# Editing a nanobody against a phytanoyl-CoA dioxygenase

The target was a phytanoyl-CoA dioxygenase from a Poribacteria bacterium: MGPNVQLHHTKLFYKGTGKGIGFPMHQDAAWMRHEQNSQLAAIIHLTDATEEMGCLKIYPKSHQLGHFPLFNQRGRYLYPDLYPIDRATAVPVRRGQVLFFHYLTIHGSDINYSKQIRKTVLIQVNDPTDKSINGQHDRGHSQGLMLAGSSAF

The starting binder was a nanobody of 120 residues: QVQLQESGGGLVQAGGSLRLSCAASGRTFGIIVMAWFRQTPGKEREFVAAINEDNGATLYADSVKGRLTISRGNAKNTVSLQMNVLKPDDTAVYYCAATQRVGGQYKEYWGQGTQVTVSS

Folding the sequences together gives this model.
Amino acid sequence: MGPNVQLHHTKLFYKGTGKGIGFPMHQDAAWMRHEQNSQLAAIIHLTDATEEMGCLKIYPKSHQLGHFPLFNQRGRYLYPDLYPIDRATAVPVRRGQVLFFHYLTIHGSDINYSKQIRKTVLIQVNDPTDKSINGQHDRGHSQGLMLAGSSAF
Amino acid sequence: QVQLQESGGGLVQAGGSLRLSCAASGRTFGIIVMAWFRQTPGKEREFVAAINEDNGATLYADSVKGRLTISRGNAKNTVSLQMNVLKPDDTAVYYCAATQRVGGQYKEYWGQGTQVTVSS
């Protein structure tokens, strides 16, 4: 199953055991480019996410590089050998923790090898003045909703 | 910390060639990717090419495929960008960038840039 990144929406992700190759390395900006690059993702963990469960893997600070061209025919992914997932940092988290990352952060995840299902909620936020460049996902529910504490990052 | 120094920029006629070089110095252990970006005034910096220092994998922007070639240099922590069949649209400041991973810490470094001007 390819990645399905919902721009400007709240989305429930359910990663079942032993499924697929996970999410290849990518930048969320590939689906939702904005003029000021202000967008962040917040991932609320409804279950634990261990490395065996296919937790998020990131290249910290990679958002400082900017946009990368896309490679994969069936999605919008980076060339896998340029920023390989095995050199990325795993971010295991406990149930109830929230992980934040910039939409230019290079990230992905491996398959869930465990016997337990991983459940997360994705929330994507941006500065209210930061307009979408391509308009592809301008019509989401709750689009434009501000989260308190936006300067904590 | 890492310092990046670009060289090889200049003025060239359309259809001509230039070779850019970038040397990393300082605490360079753990550099995993080196890349070239370029910027024209008033525009966002854009990706040109990158190479993984460990496995040699390369990536190019569509606008430069077949004309520009990134390679690892002969000296350690050096990359070059061979630029052939240059077009006026290639005029920009070219920046070298590096991704470093040491002890679980990641840092991104930028050079000061080198001007490439392609006249028609």
């Amino acid at each position: 199953m390819g990645p399905n990144v919902q721009l400007h929406h709240t989305k429930l992700f359910y990663k079942g055991t032993g499924k697929g190759i996970g999410f290849p390395m990518h930048q969320d900006a590939a689906w939702m480019r904005h003029e000021q690059n202000s967008q962040l993702a917040a991932i609320i963990h409804l279950t634990d996410a261990t490395e065996e469960m296919g937790c998020l893997k990131i290249y910290p600070k990679s958002h400082q590089l900017g946009h990368f061209p896309l490679f994969n025919q069936r999605g919008r992914y980076l060339y896998p050998d340029l920023y390989p997932i095995d050199r990325a940092t795993a971010v295991p988290v406990r149930r109830g923790q929230v992980l934040f990352f910039h939409y230019l952060t290079i990230h992905g995840s491996d398959i869930n090898y465990s016997k337990q299902i991983r459940k997360t909620v994705l929330i994507q936020v941006n500065d209210p003045t930061d307009k979408s460049i391509n308009g592809q996902h301008d019509r989401g529910h709750s689009q434009g909703l501000m989260l308190a504490g936006s300067s904590a990052f | 910390q890492v310092q990046l120094q670009e060289s090889g920029g200049g003025l060239v006629q359309a259809g001509g060639s230039l070779r850019l070089s970038c040397a990393a110095s300082g605490r360079t252990f753990g550099i995993i990717v080196m890349a070239w970006f370029r910027q024209t005034p008033g525009k966002e910096r854009e990706f040109v090419a990158a190479i993984n220092e460990d496995n040699g994998a390369t990536l190019y922007a569509d606008s430069v495929k077949g004309r520009l070639t990134i390679s690892r240099g002969n000296a350690k922590n050096t990359v070059s960008l061979q630029m052939n069949v240059l077009k006026p649209d290639d005029t920009a400041v070219y920046y070298c960038a590096a991704t470093q991973r040491v002890g679980g810490q990641y840092k991104e470094y930028w050079g000061q840039g080198t001007q490439v001007t392609v006249s028609s």

Residues are numbered sequentially along each chain, rather than by an antibody convention. The site consisted mostly of target loops, including Tyr59 to Lys61, His67 to Pro69 and the stretch around Leu82 and Tyr83, with Leu65 and Arg87 in helices. The nanobody met it with its three CDR loops and part of its framework.

All structures and binding effects described here came from calculation, not experiment. Each design was made from, and compared with, the best one so far, called the baseline.

## Design 1: Asp54→Gln and Leu59→Phe

In the binder's CDR2, Asp54 formed a salt bridge with target Arg87, and Leu59 lay against target Pro69 and Leu82. Edited to Gln and Phe, the binder was predicted to bind less strongly. It had no reliable placement on the target, so either the lost charge or the larger ring could have been responsible.

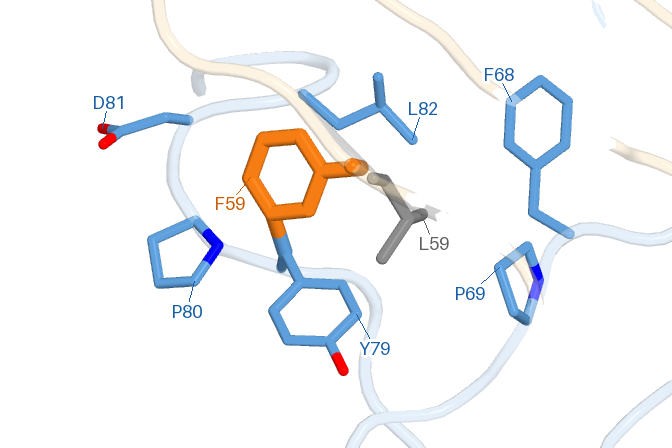
Leu59→Phe near target Pro69, Tyr79 and Leu82, with the old side chain gray, the new one orange and target residues blue. These views use one predicted model apiece and draw its polar contacts as dashes; the text goes by what most predictions agree on, which may be fewer bonds.

## Design 2: Ile51→Leu and Asn52→Lys

Ile51 of CDR2 only grazed target Leu82, whereas Asn52 rested on that residue and hydrogen-bonded to its backbone. The edits yielded a binder with a far weaker predicted grip. Its position was uncertain, but a long, charged lysine would be a poor substitute for a short amide reaching the backbone.

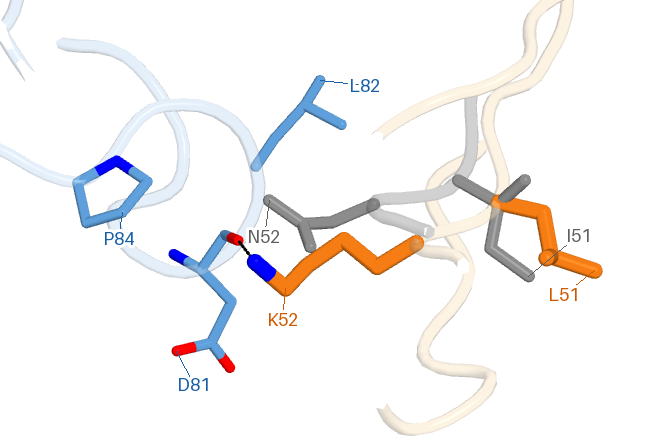
Asn52→Lys and Ile51→Leu near target Asp81, Leu82 and Pro84.

## Design 3: Ala50→Leu and Leu59→Asp

Binder Ala50 and Leu59 both touched target Leu82, and Leu59 also met Pro69. In short, the predicted result was much worse. No dependable complex emerged. Leucine may have crowded the space that alanine occupied, or aspartate may have put a charge against a nonpolar patch.

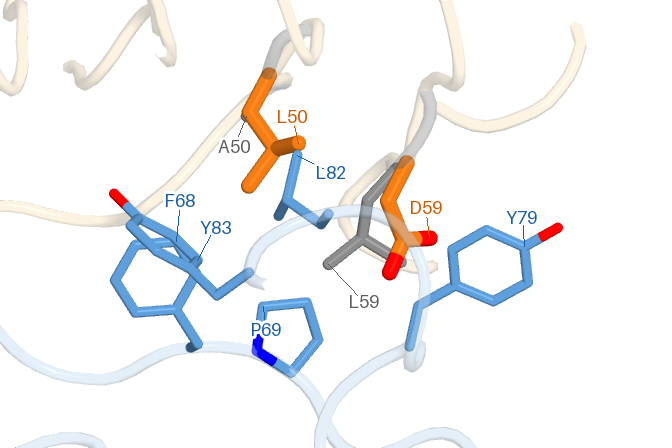
Leu59→Asp and Ala50→Leu, overlaid on the baseline pose near target Pro69 and Leu82.

## Design 4: Ala57→Lys and Leu59→Arg

In CDR2, Ala57 lay against target Tyr79 and Asp81, beside the contact of Leu59 with target Pro69 and Leu82. The binder with both edits fell far short of the baseline in predicted binding, and its orientation was unresolved. Despite the nearby aspartate, this largely nonpolar surface may have been unsuited to long, positive side chains.

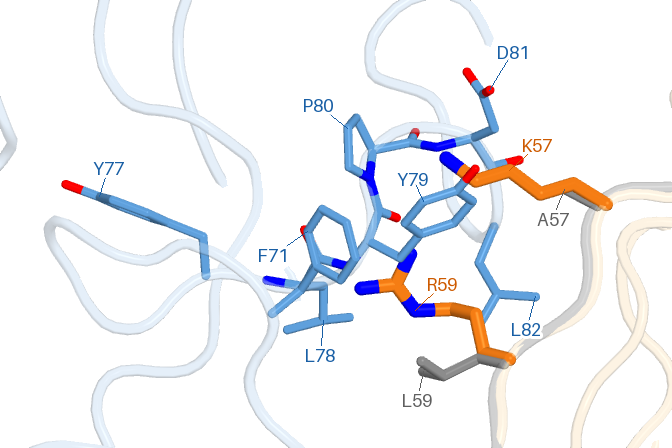
Leu59→Arg and Ala57→Lys, overlaid on the baseline pose near target Tyr79, Asp81 and Leu82.

## Design 5: Glu108→Gln

Glu108 of CDR3 rested against target Lys61 and Leu65. With glutamine introduced, the computed verdict was improvement. Gln108 kept those contacts and added a hydrogen bond to the backbone of target Pro60. The likely reason was that an amide can donate a hydrogen bond to a backbone carbonyl, which a similarly shaped carboxylate cannot. This design became the baseline.

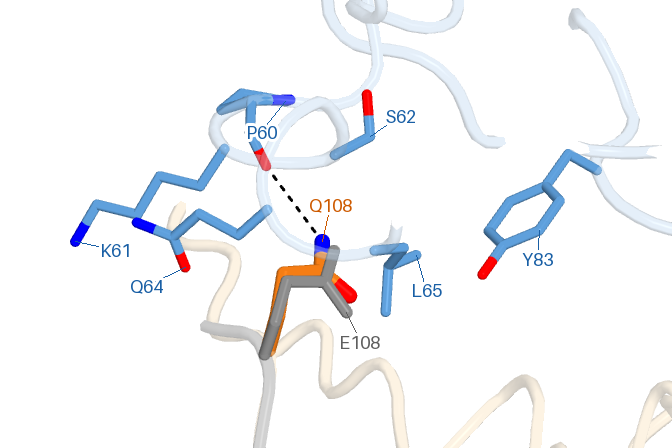
Glu108→Gln near target Pro60, Lys61 and Leu65.

## Design 6: Asn55→Ser

Asn55 of CDR2 hydrogen-bonded to the backbone of target Asp81. Serine here worsened predicted binding. It made only glancing contact with Asp81, probably because it was too short to keep the bond.

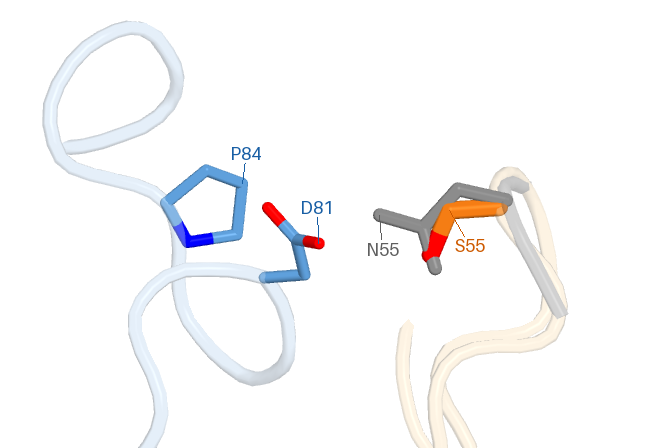
Asn55→Ser near target Asp81 and Pro84.

## Design 7: Arg101→Leu and Gln108→Ala

Arg101 of CDR3 just brushed target Arg87, while Gln108 bonded to the target's Pro60 backbone and lay against Lys61 and Leu65. So edited, the binder was expected to bind far less strongly. No trustworthy arrangement was found. Alanine could not have kept the glutamine's hydrogen bond, although Leu101 may also have contributed.

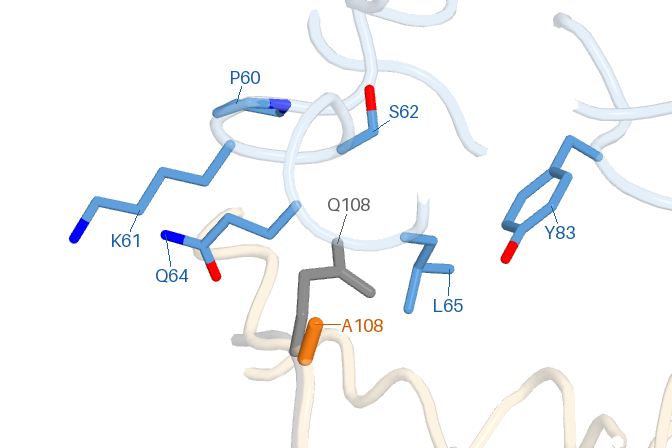
Gln108→Ala near target Pro60, Lys61 and Leu65.

## Design 8: Thr58→Ser and Ala97→Phe

Thr58 of CDR2 lightly touched target Tyr79, and Ala97 of CDR3 lightly touched target Leu65. The pair of edits gave a much looser predicted hold, with no settled placement. Such marginal contacts explained little, though a phenyl ring may not have fitted where a methyl group had been.

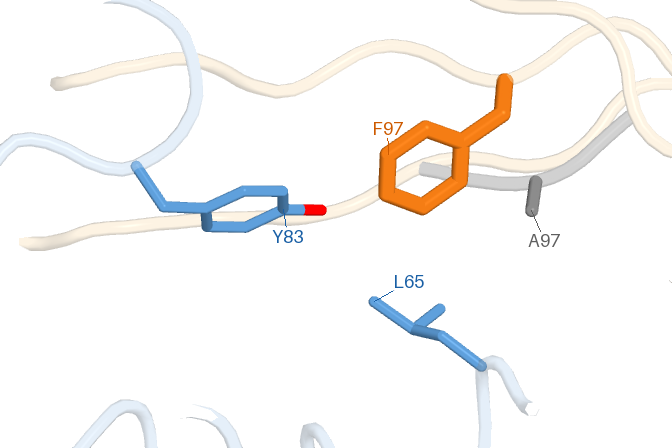
Ala97→Phe near target Leu65 and Tyr83.

## Design 9: Val33→Asp and Thr58→Asn

Val33 of CDR1 nestled against target Leu82 and Tyr83, while binder Thr58 skimmed target Tyr79. The prediction, put briefly, was far worse. The complex was poorly defined. Burying a carboxylate against leucine and an aromatic ring would be costly, but Asn58 was not tested separately.

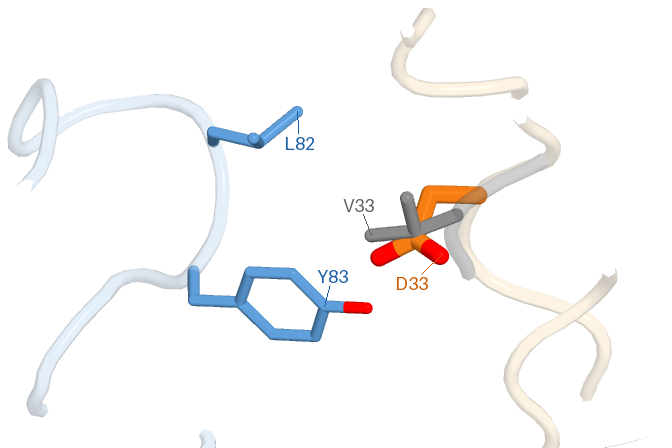
Val33→Asp, overlaid on the baseline pose near target Leu82 and Tyr83.

## Design 10: Val33→Ile and Thr99→Val

Binder Val33 touched target Leu82 and Tyr83, and Thr99 of CDR3 both lay against Tyr83 and hydrogen-bonded to it. The edited binder greatly underperformed the baseline in computed binding and could not be placed with confidence. Valine has threonine's shape without its hydroxyl, and isoleucine adds bulk, so either could have disturbed the fit around Tyr83.

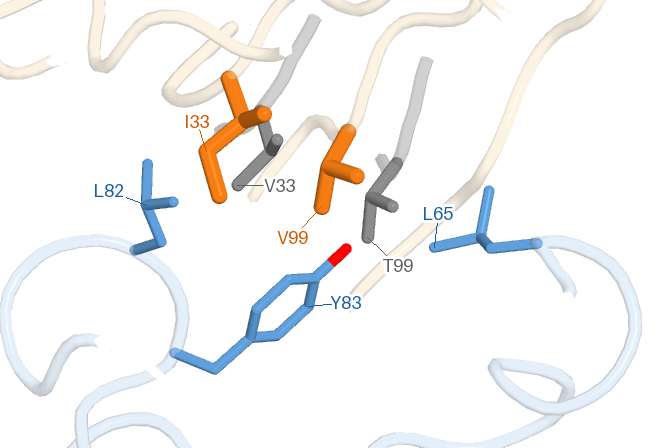
Val33→Ile and Thr99→Val near target Leu65, Leu82 and Tyr83.

## Design 11: Val33→Leu

This edit changed only binder Val33, the neighbor of target Leu82 and Tyr83. The predicted verdict was impairment. Leu33 still touched both residues, but binder Asn52 no longer rested on Leu82, Ala57 left target Tyr79, and Thr99 lost its hydrogen bond to Tyr83. The larger side chain apparently kept its own contacts at the expense of those around it.

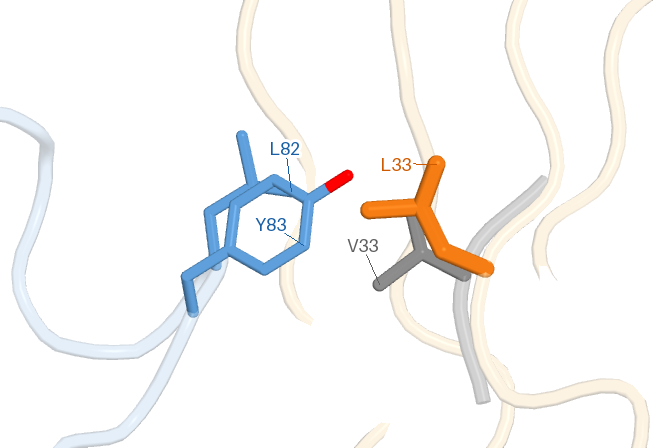
Val33→Leu near target Leu82 and Tyr83.

## Design 12: Ala57→Leu and Arg101→Ile

Binder Ala57 lay against target Tyr79 and Asp81, and Arg101 sat at the fringe of target Arg87. Together, these edits improved predicted binding. Leu57 touched Asp81 and Leu82, and Ile101 settled against Arg87. Binder Tyr106 also gained packing and a backbone hydrogen bond with target Thr89. Added nonpolar contact and relief of repulsion between the arginines were both plausible causes, and neither edit could be credited alone. Both passed into the new baseline.

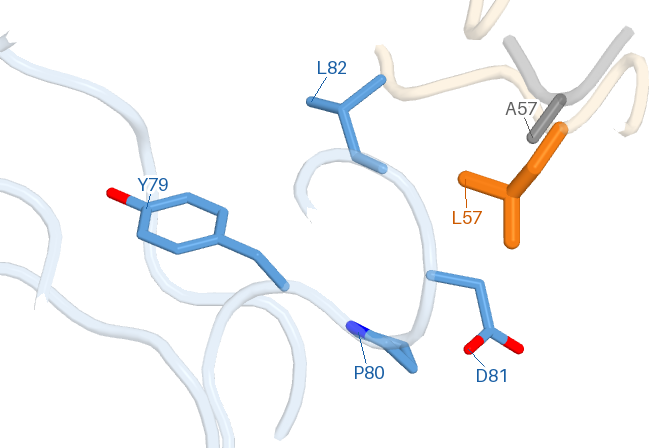
Ala57→Leu near target Tyr79, Asp81 and Leu82.

## Design 13: Thr99→Val and Ile101→Tyr

In CDR3, Thr99 hydrogen-bonded to target Tyr83, and Ile101 leaned on target Arg87. With these edits, the binder was predicted to bind far more weakly, and its position was unclear. As in design 10, Val99 removed a bonding hydroxyl, although the bulk of Tyr101 offered another explanation.

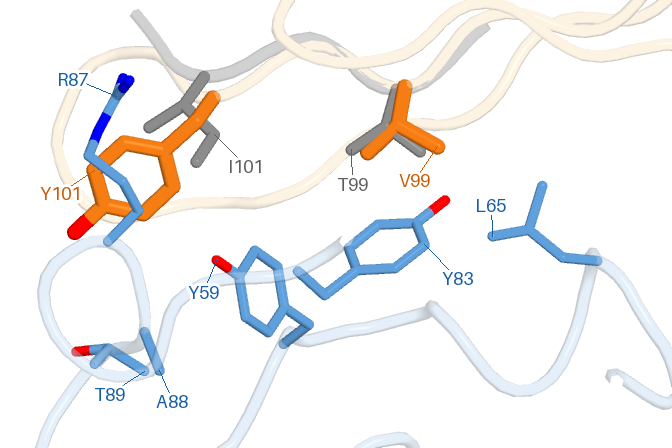
Ile101→Tyr and Thr99→Val, overlaid on the baseline pose near target Tyr83 and Arg87.

## Design 14: Ile51→Thr and Glu53→Gly

In CDR2, Ile51 grazed target Leu82, and Glu53 had no persistent partner on the target. The edits yielded a firmer predicted grip. Neither new residue touched the target consistently, but binder Leu57 gained contact with target Tyr79, while Asn52 stopped packing against Leu82. These contacts did not clearly explain the gain, which may have reflected a small adjustment of the loop. The design became the baseline.

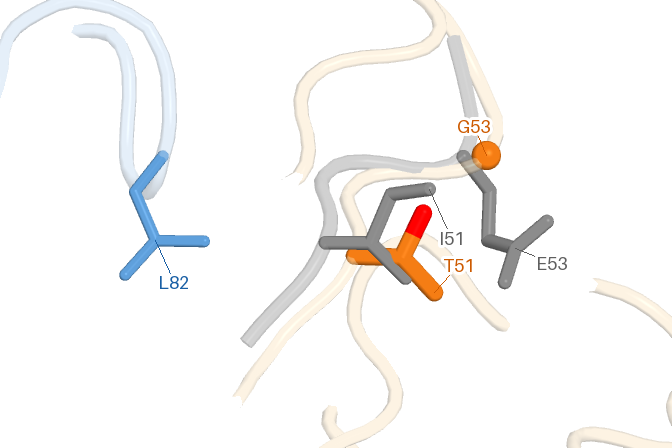
Ile51→Thr and Glu53→Gly near target Leu82.

## Design 15: Gln108→Glu

Binder Gln108 now lay against target Lys61, Ser62 and Leu65 and still bonded to the Pro60 backbone. Restoring glutamate was, by prediction, much worse, and left no reliable complex. Together with design 5, this suggested that the neutral, hydrogen-donating amide was worth more than a negative charge near Lys61.

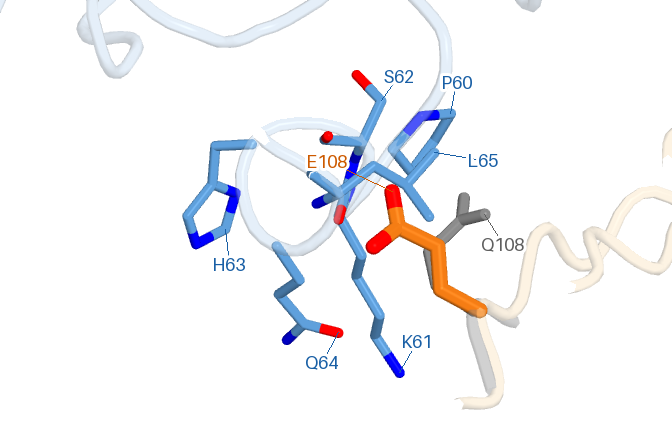
Gln108→Glu, overlaid on the baseline pose near target Pro60, Lys61 and Leu65.

## Design 16: Ile101→Leu and Gln108→Ala

Binder Ile101 rested on target Arg87, and Gln108 spanned target Pro60, Lys61, Ser62 and Leu65. The edited binder trailed the baseline by a wide predicted margin, with no secure placement. The same pair of residues had fared similarly in design 7. Loss of the amide was again a likely cause, but could not be separated from the effect of Leu101.

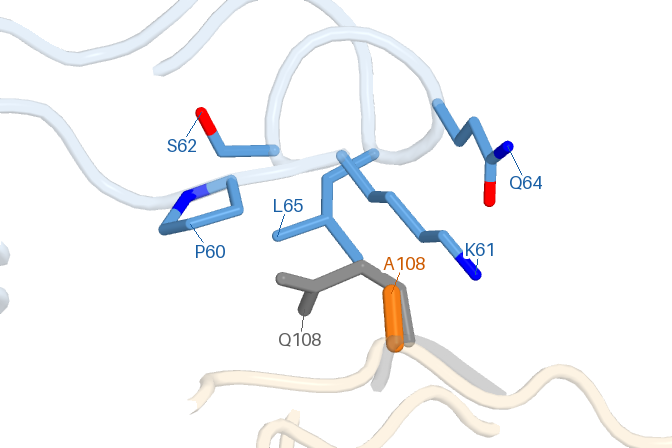
Gln108→Ala near target Pro60, Lys61, Ser62 and Leu65.

## Design 17: Asn52→Ser and Thr99→Ser

Binder Asn52 hydrogen-bonded to the backbone at target Asp81 and Leu82, and Thr99 bonded to and lay against target Tyr83. The computed verdict was severe impairment, and the geometry was uncertain. Serine is polar, but it may have lacked the reach of asparagine or the packing supplied by threonine's methyl group.

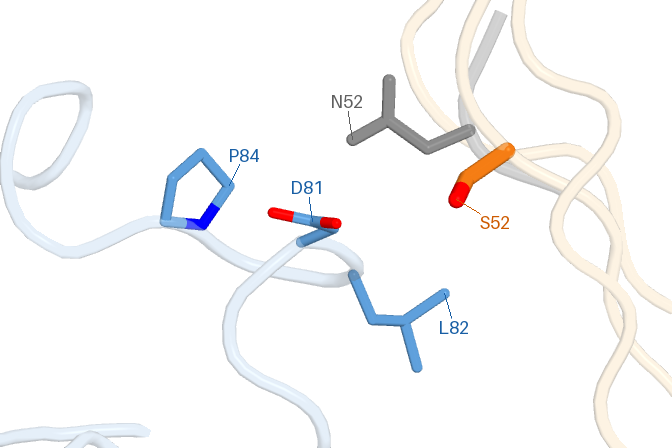
Asn52→Ser near target Asp81, Leu82 and Pro84.

## Design 18: Leu59→Tyr and Gln108→Arg

Binder Leu59 touched target Pro69 and Tyr79, while Gln108 held the target's Pro60 backbone beside Lys61, Ser62 and Leu65. These edits greatly worsened predicted binding and gave no convincing arrangement. Tyrosine may have been too large for its place, and arginine would have brought extra length and a positive charge near Lys61.

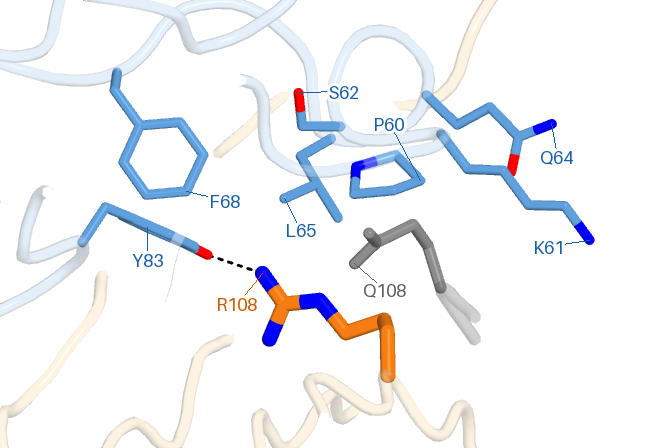
Gln108→Arg near target Pro60, Lys61 and Leu65.

## The final design

The best binder was design 14, which carried Ile51→Thr, Glu53→Gly, Ala57→Leu, Arg101→Ile and Glu108→Gln. Its predicted binding was far better than that of the starting nanobody, although confidence in the modelled interface was only moderate.

Its sequence was: QVQLQESGGGLVQAGGSLRLSCAASGRTFGIIVMAWFRQTPGKEREFVAATNGDNGLTLYADSVKGRLTISRGNAKNTVSLQMNVLKPDDTAVYYCAATQIVGGQYKQYWGQGTQVTVSS

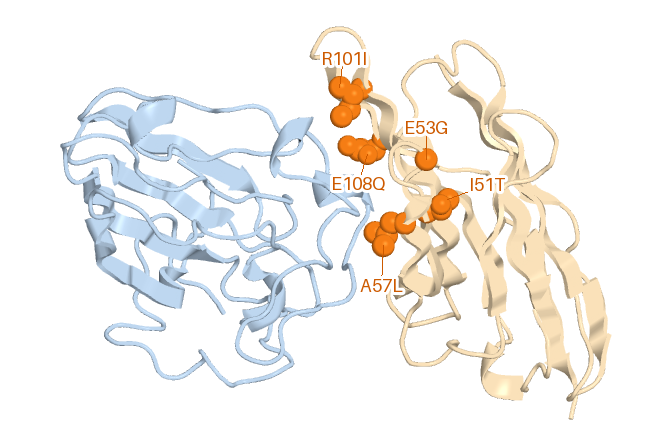
The final complex, with the target pale blue, the binder pale orange and side chains that differ from the start as orange spheres.

## What the target wants from a binder

The predictions favored compact side chains around target Leu82 and Tyr83, namely binder Val33, Ala50 and Thr99, with the threonine supplying a hydrogen bond. Beside them, leucines at binder positions 57 and 59 covered the target surface from Pro69 to Tyr79, Asp81 and Leu82. Framework Phe37, Phe47 and Trp110 covered target Leu65, Phe68 and Pro69, and Glu44 paired with target Arg33. These framework residues and CDR3 Tyr106 were never edited, so their value was inferred from contacts alone.

The predictions also favored neutral amides that reached the target backbone: Gln108 at Pro60, and Asn52 and Asn55 around Asp81 and Leu82. Near target Arg87, the preferred binder had an acidic Asp54 and a nonpolar Ile101.

The clearest edits to avoid, each tested alone, were glutamate at binder position 108, serine at 55 and leucine at 33. Paired edits argued less directly against charged or aromatic residues at 59 and against replacing Asn52 or Thr99. Overall, the predictions favored a close nonpolar fit without crowding, bordered by polar groups just long enough to reach their partners.